Engineer: The target is the bacterial sulfur carrier protein ThiS: MQIVVNAEQLQLEKEMTLEAFIREKGINPLTIAIEYNYTIVKKEVWSTITLCEGDNLEIVTFVGGGK

The starting antibody Fv is: VH: QVQLPESGPRLVKPSETLSLTCSVSGESIETTLATWTWIRQHPGKGLEWIGNINIIEQTHYSPSLKTRLTISIDTSKNQFYLRLNSATAADTAVYYCARILVGKEGYKAVNLGMDVWGQGTTVTVSS VL: DIVMTQSPLSLPVTPGEPASISCRSSQSLLDSKGNNYLDWYLQKPGQSPQLLIYLASNRASGVPDRFSGSGSGTYFTLKISRVEAEDVGVYYCMQSFEYPYTFGQGTKVEIK

Modelled complex:
């Protein structure tokens, strides 16, 4: 299936939750904000969201300052 | 037109808590990719960054104020707050709220400057 | 803490002439992607500060093209190609490379 992440298409080989996707990307979940289909979704609900064909994600990492 | 009016008591007694509100209008804090910031300016002096908060509620504080400072956000009221405990005369200043606009580079947040400022509110700490 | 040092602290100008303000940081403001986390702000008399330049060289929306920023690492310059009377006020550089964010002392630009 294909999803869009930060305006780039990405192929997923299997169904997974948003939580699992973030874990596989190796991103610290405490440092990011996510828009799932144009709505900010809090970390507490990521495990309940199953990524589907054509889903749109905008992921932003807040790492403090310019570093 | 995004606006960031500051509000709160203009006179605070020493040892009491200085409390200010920044009311965001023209956009939603919940949906805006930004960092919400407090800046102050002592009489006749330059600008001092005092702290900020982002939409994932990470906070950062000036080390000189850290032990007395709390910045918080209430997305349902579209407001963010400054609370400075144990006020002294040295806390007399004009207080500004400001928005740091955030862009993206790949997955990384990038600060694009404090592009919107409130009008400022003068707080005097005096007996 | 990163110390920001502006020069000059007072800058009398004649309208129509160029003006230049420098800002030095005690540490490099350059990240691995080539961004310099240096902003310029103007505080006109009796007003809140306003953003002029972000990331060292980008003009903020609505800022006239007579304003330009340049520099990298530890040394930055704000230039006004032809000063206008409305450009008077105090100019501040600020770094957002690391917490705490810090401002320069300000440069007061006034008509001589």
């Amino acid at each position: 299936m294909q999803i869009v992440v930060n305006a780039e298409q990405l192929q997923l080989e299997k169904e997974m939750t948003l939580e699992a996707f973030i874990r596989e990307k190796g991103i610290n979940p405490l440092t990011i904000a996510i828009e799932y289909n144009y709505t900010i979704v809090k970390k507490e609900v990521w495990s309940t969201i199953t990524l589907c064909e054509g889903d749109n994600l905008e992921i932003v990492t807040f790492v403090g300052g310019g570093k | 037109q995004v606006q960031l009016p500051e509000s709160g008591p203009r006179l605070v007694k020493p040892s009491e808590t200085l409390s200010l509100t920044c009311s965001v209008s023209g956009e939603s804090i919940e949906t805006t990719l930004a960092t919400w910031t407090w800046i102050r300016q002592h009489p006749g002096k330059g600008l001092e960054w005092i702290g900020n908060i982002n939409i994932i509620e990470q906070t950062h504080y000036s080390p000189s104020l850290k032990t007395r400072l709390t910045i918080s956000i209430d997305t349902s009221k579209n407001q963010f707050y400054l609370r400075l405990n144990s006020a002294t005369a040295a806390d007399t200043a004009v207080y500004y709220c400001a928005r740091i606009l955030v862009g993206k580079e790949g997955y990384k947040a990038v600060n694009l400057g404090m592009d919107v400022w409130g009008q400022g509110t003068t707080v005097t700490v005096s007996s | 803490d990163i110390v920001m040092t502006q020069s000059p602290l007072s800058l009398p100008v004649t309208p129509g002439e160029p003006a230049s303000i420098s800002c030095r940081s005690s540490q490099s403001l350059l990240d691995s992607k080539g961004n310099n986390y240096l902003d310029w702000y103007l505080q006109k008399p009796g007003q809140s500060p306003q953003l002029l330049i972000y990331l060292a060289s980008n003009r903020a929306s609505g800022v006239p093209d007579r304003f330009s920023g340049s520099g990298s690492g530890t040394y930055f310059t704000l230039k006004i190609s032809r000063v206008e009377a409305e450009d008077v006020g105090v100019y501040y550089c600020m770094q957002s490379f690391e917490y705490p964010y810090t401002f320069g002392q300000g440069t007061k630009v006034e008509i001589k």

Where does it sit?

Analyst: Along the target's strand from Glu58 to Thr61, over Phe62, and around the glycine-rich tail ending at Lys67. All structures here are modeled, and every effect on binding is a prediction drawn from them. Numbering is sequential along each chain. Binder residues carry HC or LC, for heavy or light chain; the rest are the target's.

Engineer: The first mutant combines HC isoleucine 55 to glycine with LC tyrosine 37 to arginine. The old residues touch Phe62 and Gly66, respectively. Is it expected to keep, gain or lose binding?

Analyst: Likely to lose binding. LC Arg37 hydrogen-bonds to the Gly66 backbone, but HC Lys108 loses its bonds to the tail, and HC Gly55 makes no lasting contact. Uncovering Phe62 may contribute, though neither substitution is isolated.

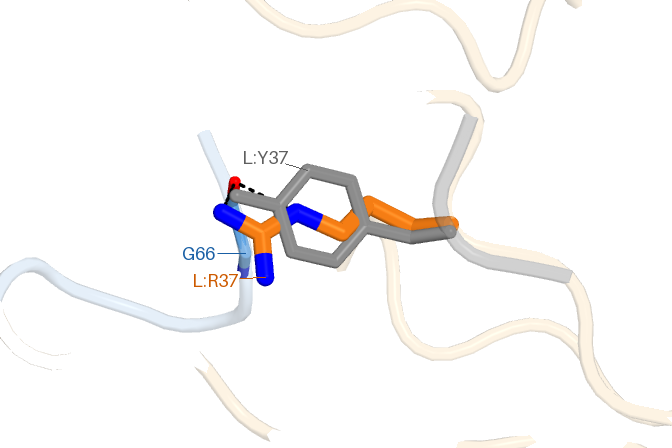
LC tyrosine 37 to arginine near Gly66, with the old binder overlaid on the new pose: old side chain gray, new orange, target blue. Only one of the repeated predictions is pictured each time, with dashes for its possible hydrogen bonds; the text counts only contacts that most of the models share.

Engineer: HC Tyr107 touches Asn6 and Ile59, and LC Phe97 lies against Gly66 and Lys67. What is the impact of HC tyrosine 107 to phenylalanine with LC phenylalanine 97 to leucine?

Analyst: Predicted binding strength is essentially unaffected. Both positions keep their backbone hydrogen bonds, HC Phe107 to Thr61 and LC Leu97 to Gly66, which may explain the tolerance.

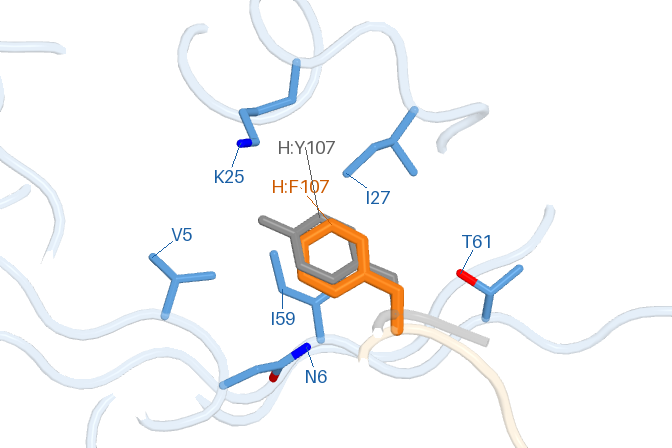
HC tyrosine 107 to phenylalanine, with Asn6, Ile27, Ile59 and Thr61.

Engineer: LC Glu98 forms a salt bridge with Lys67. Does LC glutamate 98 to aspartate enhance binding?

Analyst: No, predicted binding is about the same. The shorter acid still pairs with Lys67, whose flexibility probably absorbs the difference.

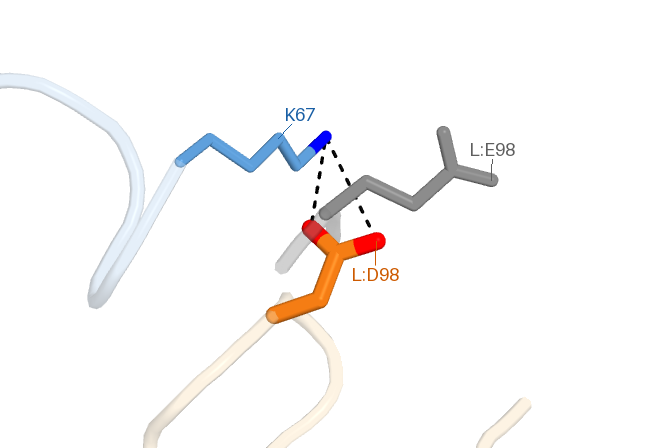
LC glutamate 98 to aspartate, with Lys67.

Engineer: If the parent sequence acquires LC phenylalanine 97 to histidine, at that ring against Gly66 and Lys67, which way does binding move?

Analyst: Probably nowhere. LC His97 only grazes the tail and lacks the backbone bond to Gly66, so even that bond seems dispensable.

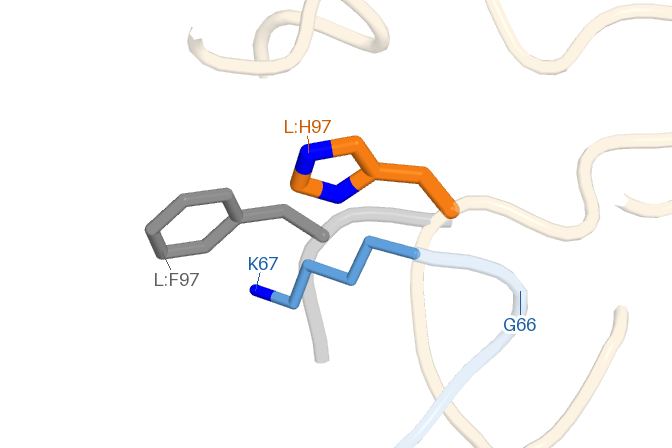
LC phenylalanine 97 to histidine, with Gly66 and Lys67.

Engineer: HC Thr35 just brushes Phe62. By your best estimate, does HC threonine 35 to methionine strengthen, weaken or preserve binding?

Analyst: Preserves it, by this estimate. Methionine also scarcely reaches Phe62, so its length apparently adds little.

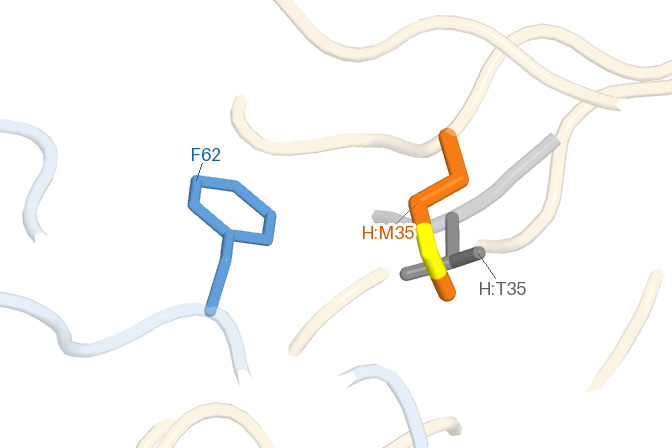
HC threonine 35 to methionine, with Phe62.

Engineer: At that same marginal contact, should HC threonine 35 to tyrosine keep, gain or lose binding?

Analyst: Likely to keep it. The tyrosine meets Phe62 and hydrogen-bonds to the Gly64 backbone, but HC Val102 leaves Phe62 and HC Lys108 loses its Lys67 bond. Gains and losses may cancel.

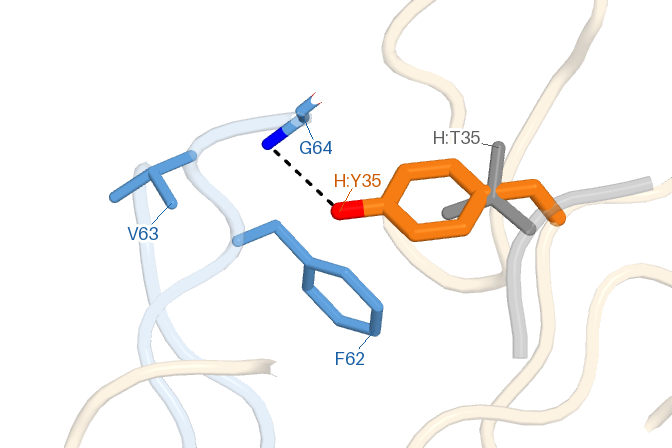
HC threonine 35 to tyrosine, with Phe62, Val63 and Gly64.

Engineer: HC Ile55 touches Phe62, while HC Lys108 rests on Val63 and bonds to the backbone of Gly66 and Lys67. What do HC isoleucine 55 to tryptophan and HC lysine 108 to arginine do together?

Analyst: Predicted binding strength falls sharply. The mutant has no reliable placement on the target, so its contacts cannot be read. Crowding by either larger side chain is only a guess.

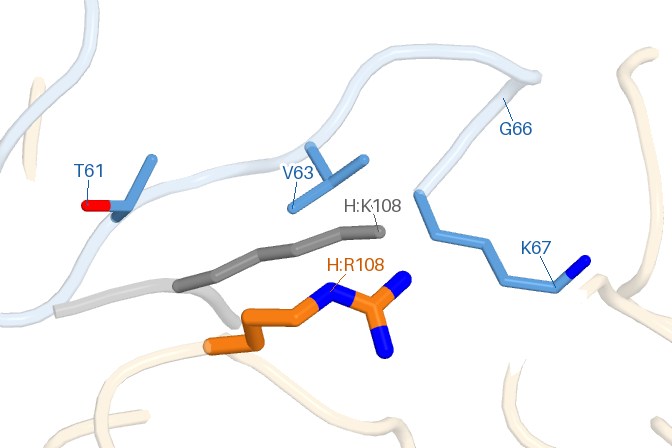
HC lysine 108 to arginine, with Thr61, Val63, Gly66 and Lys67.

Engineer: Back at the ring beside Gly66 and Lys67, does LC phenylalanine 97 to tyrosine enhance binding?

Analyst: No, modeled binding is practically unaltered. LC Tyr97 makes backbone bonds with both residues. With leucine and histidine also tolerated, this position looks permissive.

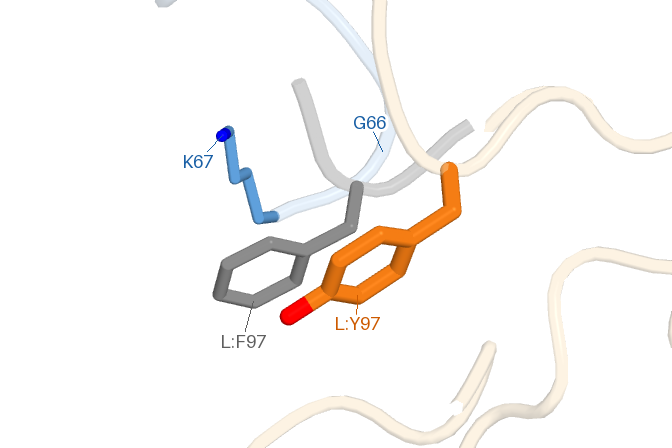
LC phenylalanine 97 to tyrosine, with Gly66 and Lys67.

Engineer: HC Asn54 borders Phe62. Where would HC asparagine 54 to serine take binding?

Analyst: It probably stays flat. Serine still touches Phe62, suggesting that the amide is not needed.

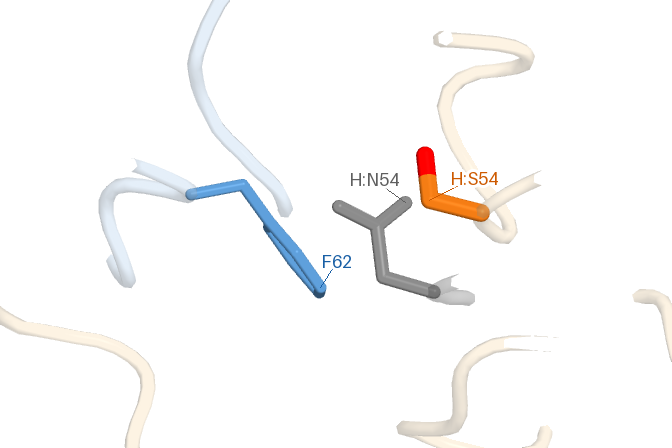
HC asparagine 54 to serine, with Phe62.

Engineer: LC Tyr101 lies against Gly65. Does LC tyrosine 101 to methionine strengthen, weaken or preserve binding?

Analyst: Preserves it, as predicted. Methionine has no persistent contact, but LC Tyr99 reaches Gly65 and LC Tyr37 bonds to the Gly66 backbone, perhaps compensating.

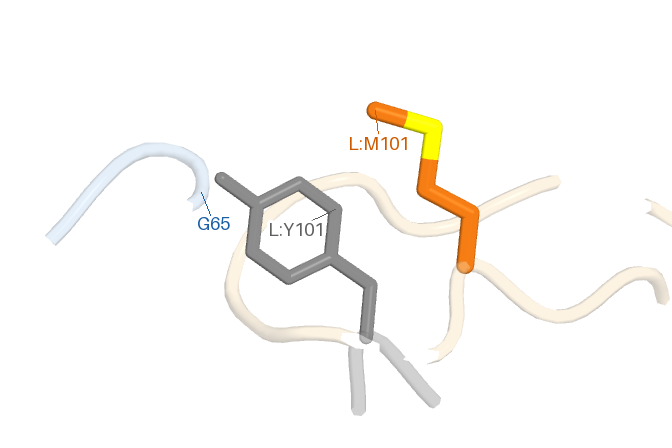
LC tyrosine 101 to methionine, with Gly65.

Engineer: LC Tyr37 sits against Gly66. Is LC tyrosine 37 to tryptophan expected to keep, gain or lose binding?

Analyst: Likely to gain binding, and this mutant becomes the parent sequence. The contacts do not explain it: the tryptophan has no consistent hold on the target, and HC Leu33, HC Val102 and HC Lys108 all shed interactions.

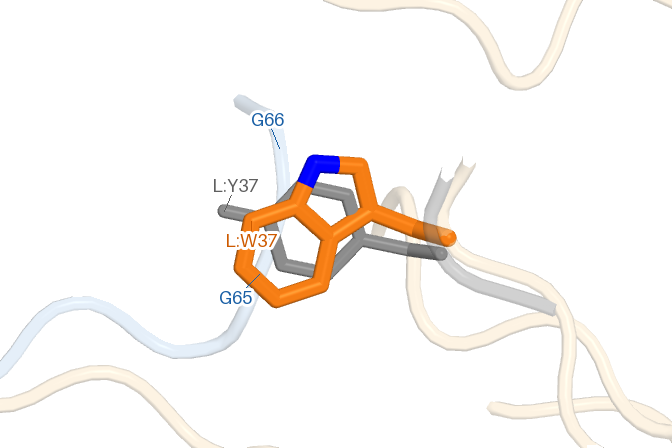
LC tyrosine 37 to tryptophan near Gly65 and Gly66, with the old binder overlaid on the new pose.

Engineer: HC Ala109 touches Phe62 and pairs its backbone with Thr61. What is the impact of HC alanine 109 to valine?

Analyst: Predicted binding strength increases, so the valine joins the parent sequence. It contacts both Val60 and Phe62, and its backbone now bonds to Val63 as well as Thr61. Valine favors an extended backbone, so it plausibly steadies this strand-like pairing while covering more hydrophobic surface.

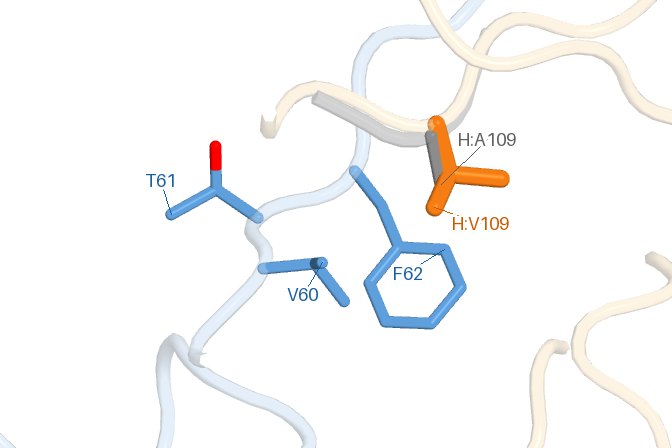
HC alanine 109 to valine, with Val60, Thr61 and Phe62.

Engineer: HC Lys108 now contacts Val63, and LC Tyr99 contacts Gly64. Does HC lysine 108 to arginine with LC tyrosine 99 to leucine enhance binding?

Analyst: No, it greatly reduces predicted binding. HC Arg108 trades Val63 for a bond to the Gly66 backbone, while LC Leu99 stays on Gly64. HC Lys104 loses its salt bridge to Glu58, and HC Tyr107 its bond to Asn6, so the loop may be displaced. Both arginine 108 mutants fare badly, but each carries another substitution.

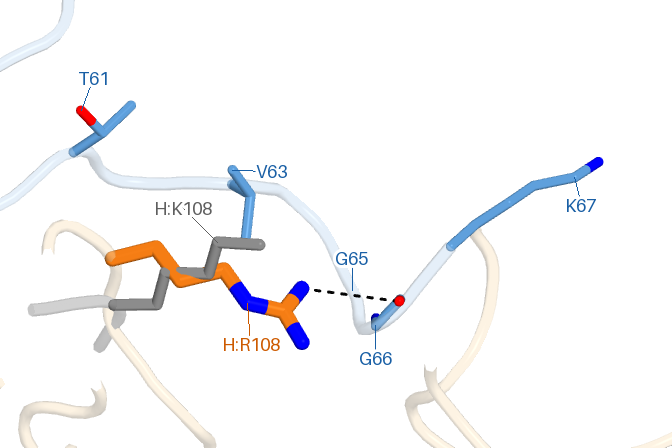
HC lysine 108 to arginine, with Val63, Gly65, Gly66 and Lys67.

Engineer: HC Asn111 hydrogen-bonds to the Gly64 backbone, and LC Ser96 now only skims Gly64 through Gly66. With HC asparagine 111 to proline and LC serine 96 to histidine, which way does binding move?

Analyst: Upward, most likely, and both enter the parent sequence. HC Pro111 gives up the hydrogen bond and nestles against Gly64 and Gly65, while LC His96 remains peripheral. Proline may stiffen the loop and suit the exposed glycine backbone, but the credit belongs to the pair.

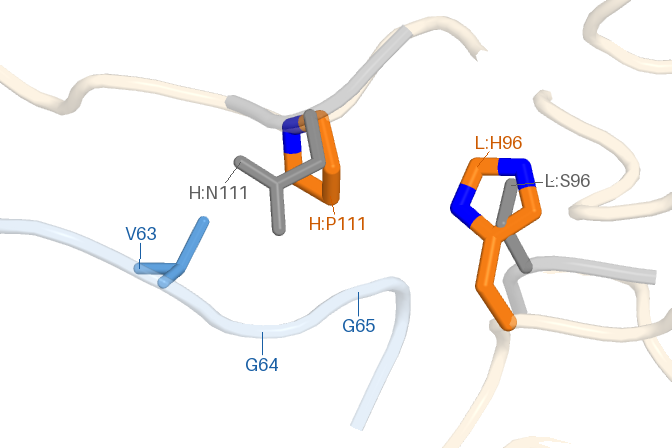
HC asparagine 111 to proline and LC serine 96 to histidine, with Val63, Gly64 and Gly65.

Engineer: HC Tyr107 spans Asn6, Glu58 and Val60 and bonds to Thr61, while HC Lys108 touches Val63. Does HC tyrosine 107 to leucine with HC lysine 108 to glutamate strengthen, weaken or preserve binding?

Analyst: Weakens it, by this estimate. HC Leu107 keeps the Thr61 pairing but loses Glu58, Val60 and the hydrogen bond to Asn6. HC Glu108 still touches Val63. Either the missing ring or the reversed charge could be responsible.

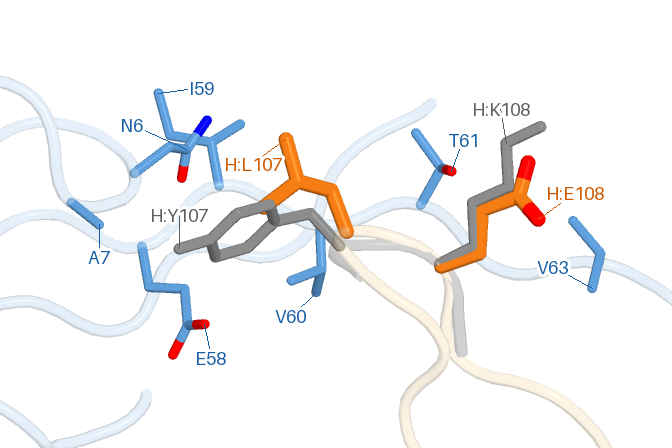
HC tyrosine 107 to leucine and HC lysine 108 to glutamate, with Asn6, Glu58, Val60, Thr61 and Val63.

Engineer: HC Leu33 lies against Ile40 and Phe62. Should HC leucine 33 to isoleucine keep, gain or lose binding?

Analyst: Likely to lose binding, by a wide margin. Isoleucine touches the same residues, so the contacts do not account for it. Branching nearer the backbone might strain the loop.

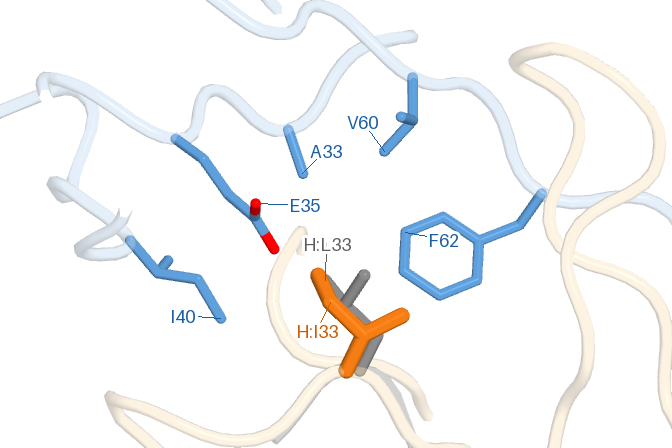
HC leucine 33 to isoleucine, with Ile40, Val60 and Phe62.

Engineer: Which design is best overall?

Analyst: The one carrying HC Val109, HC Pro111, LC Trp37 and LC His96, predicted to bind far better than the start and with a confident interface: VH: QVQLPESGPRLVKPSETLSLTCSVSGESIETTLATWTWIRQHPGKGLEWIGNINIIEQTHYSPSLKTRLTISIDTSKNQFYLRLNSATAADTAVYYCARILVGKEGYKVVPLGMDVWGQGTTVTVSS VL: DIVMTQSPLSLPVTPGEPASISCRSSQSLLDSKGNNWLDWYLQKPGQSPQLLIYLASNRASGVPDRFSGSGSGTYFTLKISRVEAEDVGVYYCMQHFEYPYTFGQGTKVEIK

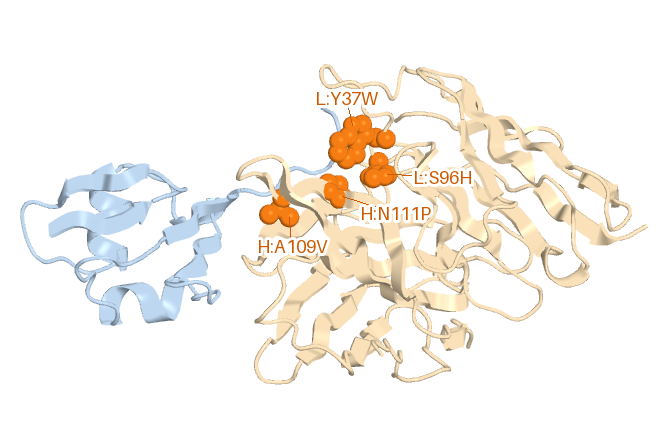
The final complex, target pale blue and binder pale orange, with side chains that differ from the start as orange spheres.

Engineer: What does this target want from a binder?

Analyst: The predictions favor backbone pairing with Thr61 and Val63, with valine at HC 109 covering Val60 and Phe62. HC Leu33 and HC Ile56 add hydrophobic contact around Phe62. The designs that hold up keep an aromatic ring at HC 107, lysine at HC 108, and HC Lys104, which finally pairs with Glu35 and Glu58.

Along the tail, they favor HC Pro111 together with LC His96, and LC Trp37, which meets Gly65 and Gly66 in the final model. Either acid at LC 98 suits Lys67, while HC 35, HC 54, LC 97 and LC 101 tolerate the changes tried.

They argue against isoleucine at HC 33 and, less firmly because those substitutions come in pairs, against replacing HC Ile55 or HC Lys108, leucine at HC 107 or LC 99, and arginine at LC 37. An extra hydrogen bond to the tail does not by itself predict stronger binding.